A phenylalanine on a strand of short-chain-enoyl-CoA hydratase marked the site, offering an aromatic face amid loops with accessible backbone groups. The binder was a 124-residue nanobody. Every structure and every change in binding described here was computed, and none was measured experimentally.

Target sequence: MEYNNLIVEKNEGICVIKINRPKSLNALNEEVLCELEWIFDDIKNDSSVKVVILTGEGKAFVAGADIVLMSKMTAGEGATFSAHGNRVFRKIELLNKPVIAAINGFAFGGGCELSMACDLRIASTKAKFGQPEVGLGIIPGHGGTQRLPRIIGVTKAKELIYTGDIIGAEEALSLGLLNKVVEPENLMDEAKTLASRIIKNSMIAVAYGKEVINRGMQVDMDTALSMESNFCGMCFSTKDQKEGMFAFVEKRKAHFIGE

Starting nanobody: EVQLVESGGGLVQPGGSLRLSCAASGFTFNRLDAIGWVRRAPGKGEELVARIALWVGDTSYADSVKGRFTISADISKNTAYLQMNSLRVEDTAVYYCAKGPYYGSDEVGGFDYWGQGTLVTVSS

This is the structural model for those sequences.
Amino acid sequence: MEYNNLIVEKNEGICVIKINRPKSLNALNEEVLCELEWIFDDIKNDSSVKVVILTGEGKAFVAGADIVLMSKMTAGEGATFSAHGNRVFRKIELLNKPVIAAINGFAFGGGCELSMACDLRIASTKAKFGQPEVGLGIIPGHGGTQRLPRIIGVTKAKELIYTGDIIGAEEALSLGLLNKVVEPENLMDEAKTLASRIIKNSMIAVAYGKEVINRGMQVDMDTALSMESNFCGMCFSTKDQKEGMFAFVEKRKAHFIGE
Amino acid sequence: EVQLVESGGGLVQPGGSLRLSCAASGFTFNRLDAIGWVRRAPGKGEELVARIALWVGDTSYADSVKGRFTISADISKNTAYLQMNSLRVEDTAVYYCAKGPYYGSDEVGGFDYWGQGTLVTVSS
Repeated sequence: MEYNNLIVEKNEGICVIKINRPKSLNALNEEVLCELEWIFDDIKNDSSVKVVILTGEGKAFVAGADIVLMSKMTAGEGATFSAHGNRVFRKIELLNKPVIAAINGFAFGGGCELSMACDLRIASTKAKFGQPEVGLGIIPGHGGTQRLPRIIGVTKAKELIYTGDIIGAEEALSLGLLNKVVEPENLMDEAKTLASRIIKNSMIAVAYGKEVINRGMQVDMDTALSMESNFCGMCFSTKDQKEGMFAFVEKRKAHFIGE
Repeated sequence: EVQLVESGGGLVQPGGSLRLSCAASGFTFNRLDAIGWVRRAPGKGEELVARIALWVGDTSYADSVKGRFTISADISKNTAYLQMNSLRVEDTAVYYCAKGPYYGSDEVGGFDYWGQGTLVTVSS
């Protein structure tokens, strides 16, 4: 499928999605949201894809949403735009494959929010993060009010949302927003290396782990641990569990097939 | 009236310096703005000379002016500046101040509000 705003490359189990609206610093609009929805639906059904890397073209990852467009919206249109982005970002978050944000630069507003919908975040030293929406008279409308406090804690999240202040990559790392910070020229290699480290494991076990972590965080501990035990038990019915444990006992390299 | 007002243009010899100012009138710069200087030389198209994204502090320059020109802003004074050093005859142009969103492109199309321009003439 050809995309107007995305460059998509699939190679050796890795799907790289690059948002390609560099003239607007990759700002989100309805078309970009639709295309993200389409590619993630495609990835869900594509057995050749094990891990997704999401990045931006040019000096930004995503520098927000189209302010000119939003300035003309009614309340109903604003709510619809917010709801659409929330559905798309939730689709990314609930995908049964890991999604790595390779944050090449500015991740502001909807861009900061999109990065938080991903499972893992590696950033360039040039990356900057912020939720500037209150400076425009609105709030973060694509999950920032919910994901940011859950990732970096409520107090710091409130400060960033209330002030619209920018933080750099090293501060974002120290707050727990990022897994790693690297030089810009190394970003994609580091993201692909991380993806490869994941792919060498049982991808069905990884998928179960993602689901149990995500769902477990939304319920009480007893319910979460019961769910964990059931998913752990399901691993014992997979071919990968047999291969993984037999390879260990036999002192050989495991060869997982994701089943 | 909402305006961007440029000042500081004039006649200068090659190798000289000028400082252009761009003041917002009737409104204040929002830290979510980007401010740019665009020049139009006689018989030529528009060239984005320098851009600053106020919130980020990120600057960019045309290759033709790198190392010679410096863009800056003082939000508290509601003013942006272009310091032009080592001026050359080919820098002769009308210089426009322009404003757009911080996420706008590093091209002329990234601006949605423009001043009336100030003339800079570099000649001996």

Residues were numbered sequentially along each chain, not by an antibody scheme. That phenylalanine, target Phe108, initially met binder Trp55 and Val56 from CDR2 and Tyr102 from CDR3. In CDR1, binder Leu32 lay against target Pro132 and Leu136, while binder Arg31 paired with target Asp165. The starting design served as the current lead until a variant outranked it.

## Step 1: Positions 55 and 107

Changing binder tryptophan 55 to glutamine and glutamate 107 to aspartate weakened predicted binding. The tryptophan had covered target Phe108, Gly130, Pro132 and Ile166, and the glutamate had formed a salt bridge with target Lys23. The variant could not be placed reliably, so lost hydrophobic cover and shorter acidic reach remained only possible causes.

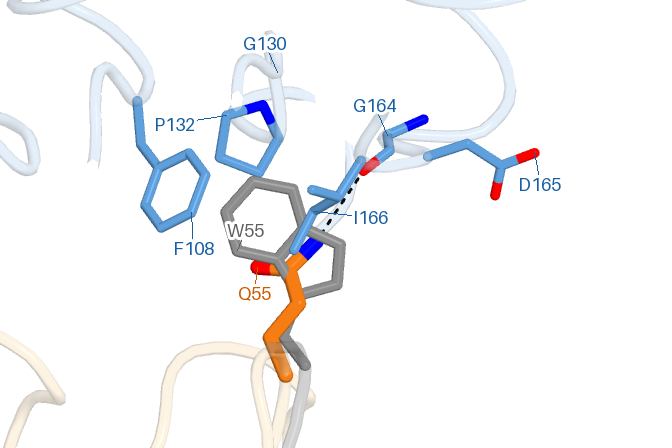
Binder tryptophan 55 (gray, old) to glutamine (orange, new), with target residues including Phe108, Pro132 and Ile166 in blue. These views use one predicted model apiece and draw its polar contacts as dashes; a bond that most other predictions lack is treated as absent in the text.

## Step 2: Positions 55 and 56

Binder tryptophan 55 to glutamine, now with valine 56 to tryptophan, ranked lower than the current lead. Both original side chains had rested on target Phe108 and Ile166. No dependable pose emerged. Glutamine may have been too polar for this patch, but it was never tested alone.

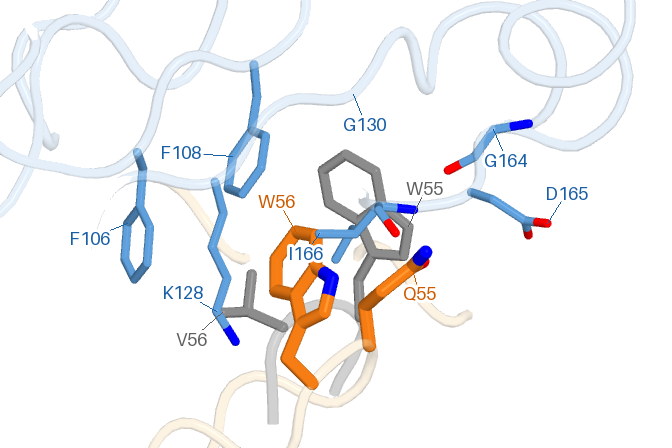
Binder tryptophan 55 to glutamine and valine 56 to tryptophan, overlaid on the earlier design's pose near target Phe106, Phe108 and Ile166.

## Step 3: Positions 32 and 103

Predicted binding was about unchanged by binder leucine 32 to valine with tyrosine 103 to threonine, and neither was kept. Valine still touched target Pro132 and Leu136. Threonine retained target Ala27 and Ala63 but gave up the tyrosine's wider packing and its hydrogen bond to the target Ile67 backbone. The large ring apparently contributed less than its contacts suggested, unless valine offset its loss.

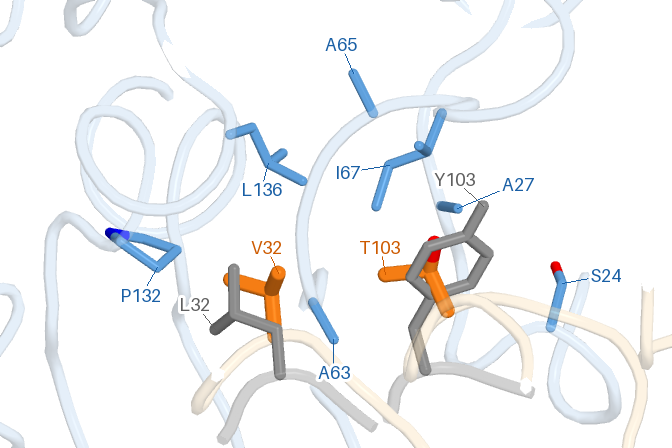
Binder tyrosine 103 to threonine and leucine 32 to valine, with target Ala27, Ala63, Pro132 and Leu136.

## Step 4: Position 102

A single substitution, binder tyrosine 102 to isoleucine, was predicted to destabilize the complex. The tyrosine had leaned on target Phe108 and hydrogen-bonded to the backbone of target Ala63. The new pose was uncertain, but isoleucine has neither a ring nor a hydroxyl, suggesting that hydrophobicity alone was not enough here.

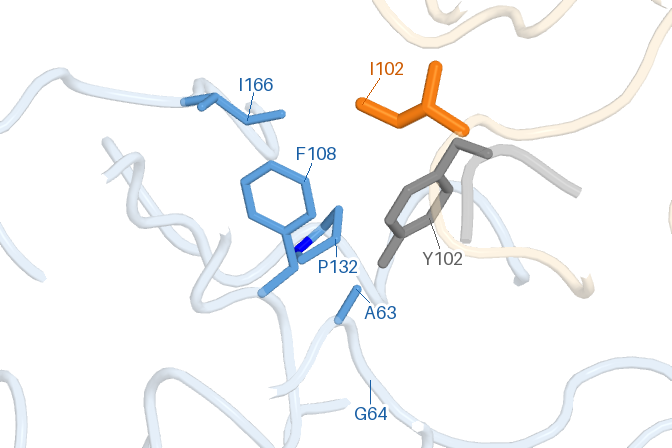
Binder tyrosine 102 to isoleucine, beside target Ala63, Gly64 and Phe108.

## Step 5: Positions 58 and 105

With binder aspartate 58 to serine and serine 105 to tyrosine, the design ranked lower. The aspartate had made a salt bridge with target Lys59 and touched target Phe106, while binder Ser105 had shared a backbone hydrogen bond with target Lys23. Lost charge or added bulk could have been responsible, and there was no trustworthy structure to distinguish them.

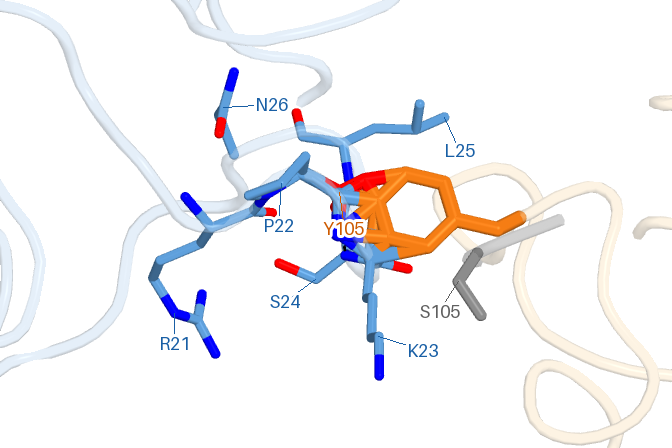
Binder serine 105 to tyrosine, along the target loop from Arg21 to Asn26.

## Step 6: Positions 32 and 55

Changing binder leucine 32 to phenylalanine and tryptophan 55 to isoleucine strengthened predicted binding, and both entered the current lead. Phenylalanine kept target Pro132 and Leu136 and also reached Ile67 and Gly135. Isoleucine held on to target Phe108, Pro132 and Ile166, though it lost the tryptophan's contact with Gly130 and hydrogen bond to the Gly164 backbone. Binder Arg31 also lost its bond to the target Thr163 backbone.

Fuller nonpolar packing from CDR1 plausibly outweighed these losses, while isoleucine kept CDR2 hydrophobic. Neither substitution could be credited separately.

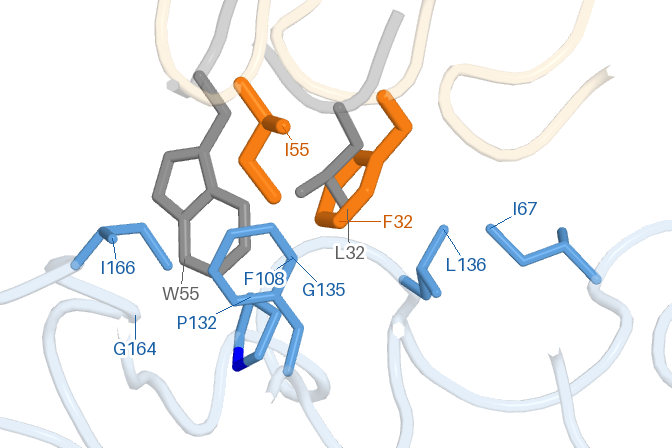
Binder tryptophan 55 to isoleucine and leucine 32 to phenylalanine, among target Ile67, Phe108, Pro132, Leu136 and Ile166.

## Step 7: Positions 32 and 105

Binder phenylalanine 32 to tryptophan with serine 105 to tyrosine made predicted binding far weaker. The variant had no reliable placement. Tryptophan may have been too large for the space between target Ile67 and Leu136, and tyrosine may have disturbed the backbone pairing with target Lys23.

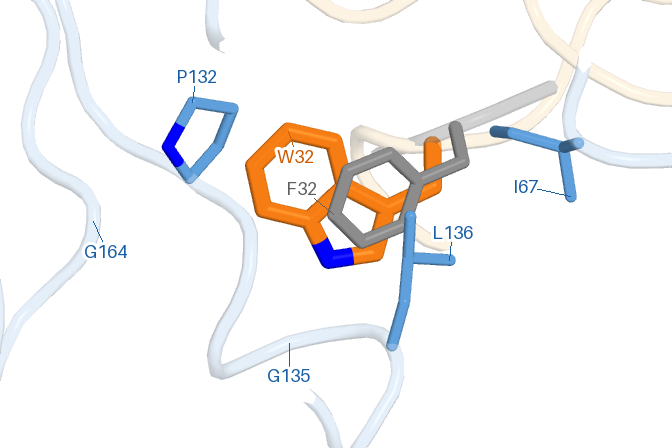
Binder phenylalanine 32 to tryptophan, near target Ile67, Pro132, Gly135 and Leu136.

## Step 8: Positions 31 and 32

The variant carrying binder arginine 31 to glycine and phenylalanine 32 to glycine ranked far lower. Arginine had bonded to the target Gly164 backbone, next to the ring's patch around target Pro132. Although the new geometry was unresolved, removing both side chains probably stripped CDR1 of its hold and made the loop more flexible.

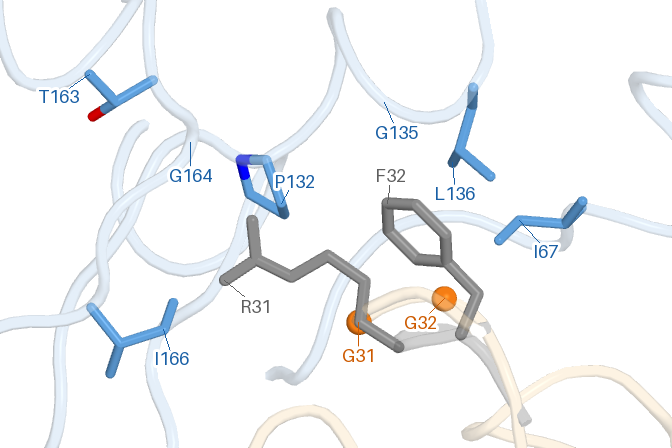
Binder phenylalanine 32 to glycine and arginine 31 to glycine, with target Pro132, Leu136 and Gly164.

## Step 9: Positions 102 and 106

Together, binder tyrosine 102 to methionine and aspartate 106 to alanine were predicted to destabilize the complex. Methionine still met target Phe108 but lost the packing and backbone hydrogen bond at target Ala63. Alanine gave up a salt bridge with target Lys59 and only grazed Lys23, against which binder Ser105 and Glu107 no longer packed. Either polar loss could have mattered.

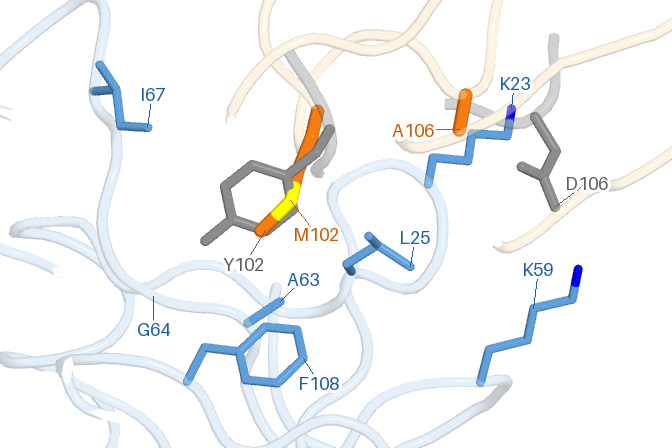
Binder tyrosine 102 to methionine and aspartate 106 to alanine, with target Lys23, Lys59, Ala63 and Phe108.

## Step 10: Positions 32 and 103

After binder phenylalanine 32 to tyrosine and tyrosine 103 to glycine, predicted binding was weaker. The new tyrosine kept target Gly135 and Leu136 but lost Ile67 and Pro132, perhaps because its hydroxyl suited the nonpolar patch poorly. Glycine made only glancing contact where the old residue had hydrogen-bonded to target Leu25, Asp66, Ile67 and Val68. Gains elsewhere, including binder Pro101 and Tyr102 settling against target Ile67, evidently did not compensate.

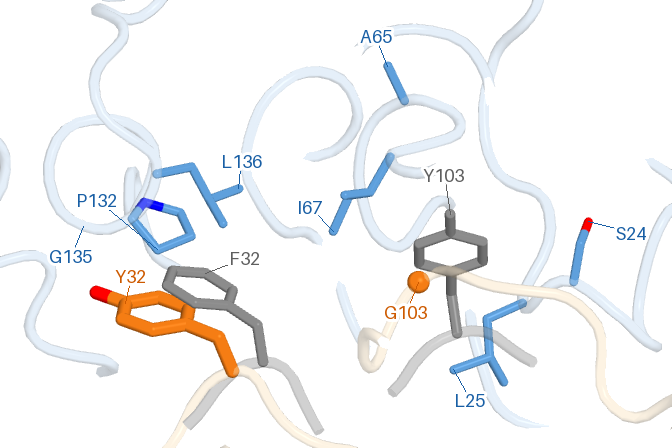
Binder tyrosine 103 to glycine and phenylalanine 32 to tyrosine, near target Leu25, Ile67, Pro132 and Leu136.

## Step 11: Positions 59 and 105

Binder threonine 59 to serine plus serine 105 to asparagine ranked below the current lead. Position 59 lost only a marginal contact with target Lys59. Asparagine lost the serine's packing and backbone bond with target Lys23, and binder Glu107 lost its packing and salt bridge there too. Loosening around that lysine seemed the likelier cause, though it was not isolated.

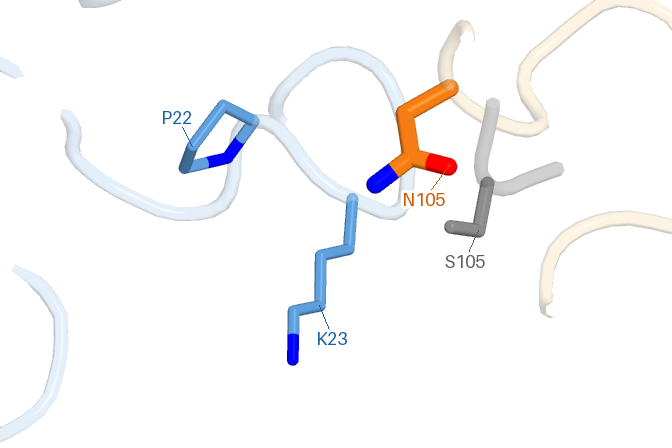
Binder serine 105 to asparagine, beside target Pro22 and Lys23.

## Step 12: Positions 53 and 104

Binder alanine 53 to isoleucine and glycine 104 to tyrosine were predicted to stabilize the complex, and both were carried forward. Isoleucine brushed target Leu25 and Phe106, where alanine had made no lasting contact. Tyrosine lay against target Ser24, whereas glycine had only skimmed Lys23.

Against these modest gains, binder Ile55 left target Phe108, binder Ser105 released target Lys23, and binder Arg51 approached the similarly charged target Lys59. The contacts did not clearly explain the improvement.

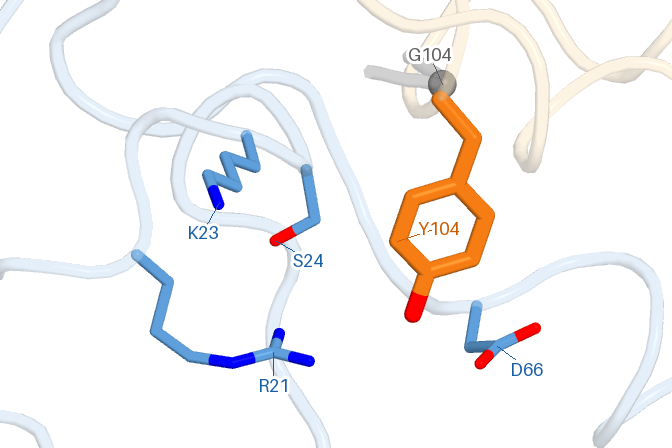
Binder glycine 104 to tyrosine, with target Arg21, Lys23, Ser24 and Asp66.

## Step 13: Position 103

On its own, binder tyrosine 103 to glutamine made predicted binding far stronger and joined the current lead. Glutamine kept the backbone pairing with target Leu25, the packing on Ala27 and Ile67, and the bond to the Ile67 backbone. It exchanged hydrogen bonds with target Asp66 and Val68 for bonds to the backbone of Ala63 and Ala65. Its slim amide, both donor and acceptor, probably matched this loop better than the bulky ring.

Its neighbours gained too: binder Pro101 met target Val68, binder Tyr102 met target Ile67, and binder Tyr104 hydrogen-bonded to target Asp66.

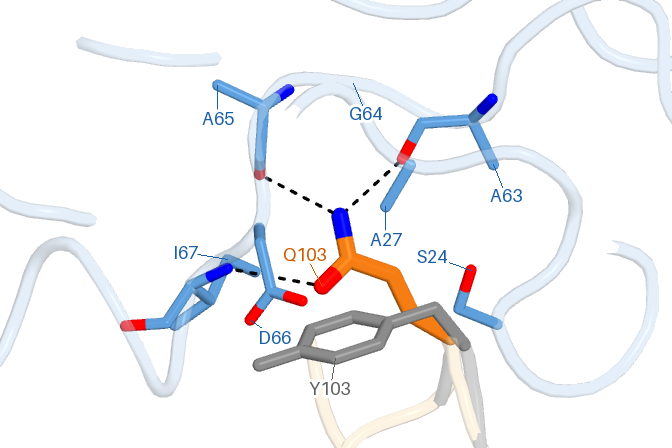
Binder tyrosine 103 to glutamine, beside target Ala27 and the stretch from Ala63 to Ile67.

## Step 14: Positions 31 and 104

Changing binder arginine 31 to asparagine and tyrosine 104 to tryptophan lowered the ranking. Asparagine no longer reached the target Gly164 backbone. The tyrosine had hydrogen-bonded to target Arg21 and Asp66 and packed against Lys23, Ser24, Asp66 and Val68, but tryptophan kept only Ser24. The missing hydroxyl and the shorter reach at position 31 were both plausible costs.

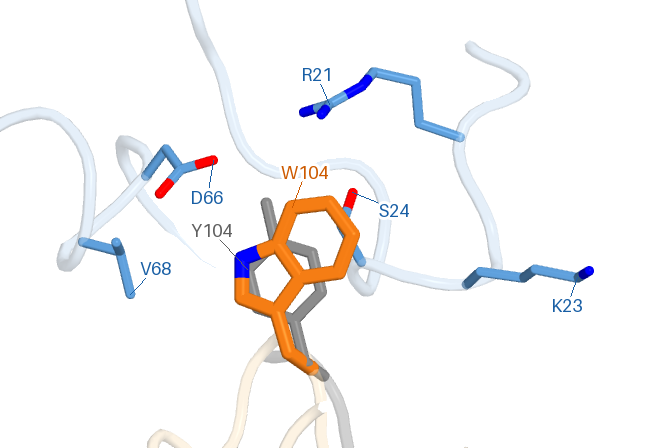
Binder tyrosine 104 to tryptophan, among target Arg21, Ser24, Asp66 and Val68.

## Step 15: Positions 31 and 102

Binder arginine 31 to serine with tyrosine 102 to valine was predicted to destabilize the complex greatly. Serine lost the bond to target Gly164. Valine scarcely reached target Leu25, whereas tyrosine had spanned Leu25, Ala63, Ile67 and Phe108 and bonded to the Ala63 backbone. Binder Gln103 and Tyr104 also lost bonds to target Leu25 and Arg21, respectively, suggesting that the ring had helped position its neighbours.

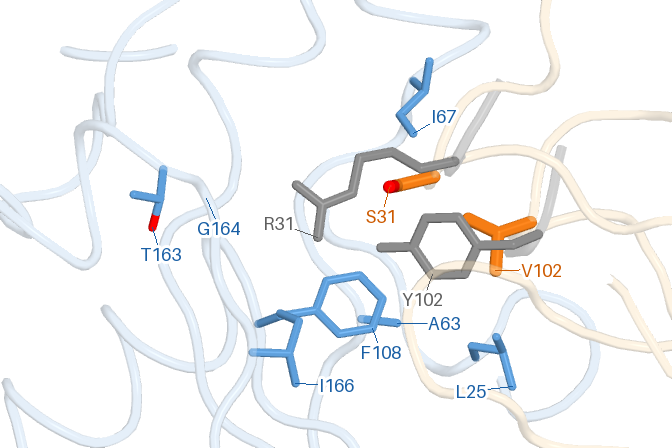
Binder tyrosine 102 to valine and arginine 31 to serine, with target Leu25, Ala63, Phe108 and Gly164.

## Step 16: Positions 32 and 103

With binder phenylalanine 32 to glutamine and glutamine 103 to asparagine, predicted binding was weaker. Position 32 gained a hydrogen bond to the target Pro132 backbone but lost Ile67 and Gly135. The shorter asparagine still bonded to target Ala63 and Ala65, yet lost Ile67 and the backbone pairing with Leu25. Binder Tyr104 also lost its bond to target Asp66. The retreat of both substituted residues from target Ile67 may have contributed.

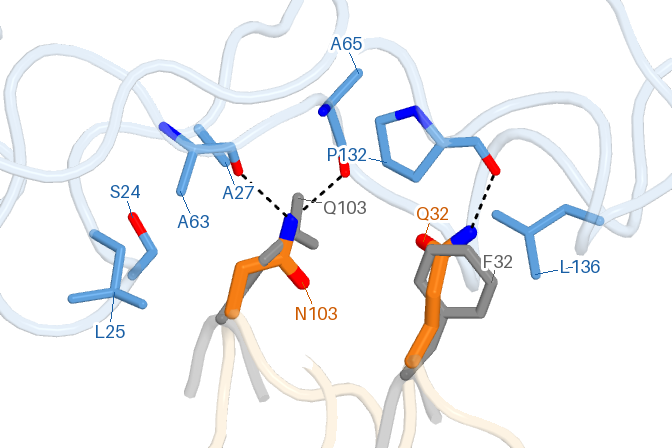
Binder glutamine 103 to asparagine and phenylalanine 32 to glutamine, near target Leu25, Ala63, Ala65 and Pro132.

## The resulting design

The best design was the lead from step 13, which ranked far higher than the start and had a confidently predicted interface. It carried leucine 32 to phenylalanine, alanine 53 to isoleucine, tryptophan 55 to isoleucine, tyrosine 103 to glutamine and glycine 104 to tyrosine.

Final nanobody: EVQLVESGGGLVQPGGSLRLSCAASGFTFNRFDAIGWVRRAPGKGEELVARIILIVGDTSYADSVKGRFTISADISKNTAYLQMNSLRVEDTAVYYCAKGPYQYSDEVGGFDYWGQGTLVTVSS

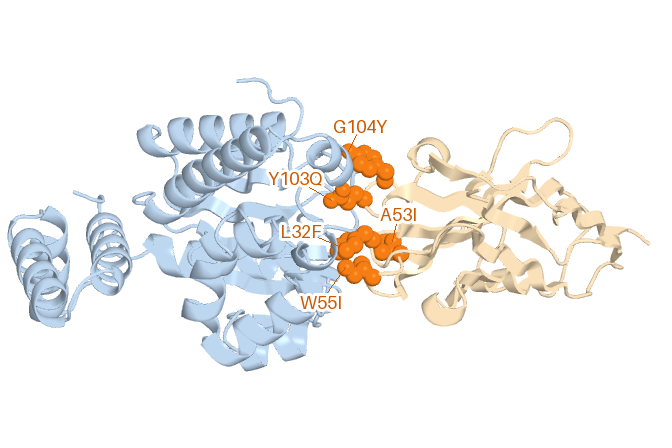
The whole final complex, with the target pale blue, the binder pale orange and side chains differing from the start as orange spheres.

## What the target wanted

The predictions favored a CDR3 that combined packing with well-placed hydrogen bonds. Binder Gln103, the only gain traced to a single substitution, offered an amide long enough to engage the backbone of target Ala63, Ala65 and Ile67. Tyrosines flanked it, with binder Tyr102 linking target Phe108 and Ala63, and binder Tyr104 bonding to target Arg21 and Asp66. Elsewhere, the favored binder had phenylalanine at 32 against target Ile67, Pro132 and Leu136, arginine at 31 reaching target Gly164, and branched nonpolar side chains at 55 and 56 around target Ile166.

The predictions disfavored aliphatic replacements for binder Tyr102. On the less certain evidence of paired substitutions, they also argued against glutamine at 55, glycine, tryptophan or polar groups at 32, short side chains at 31, glycine or asparagine at 103, tryptophan at 104, larger residues at 105, and removal of the acids at 58 and 106.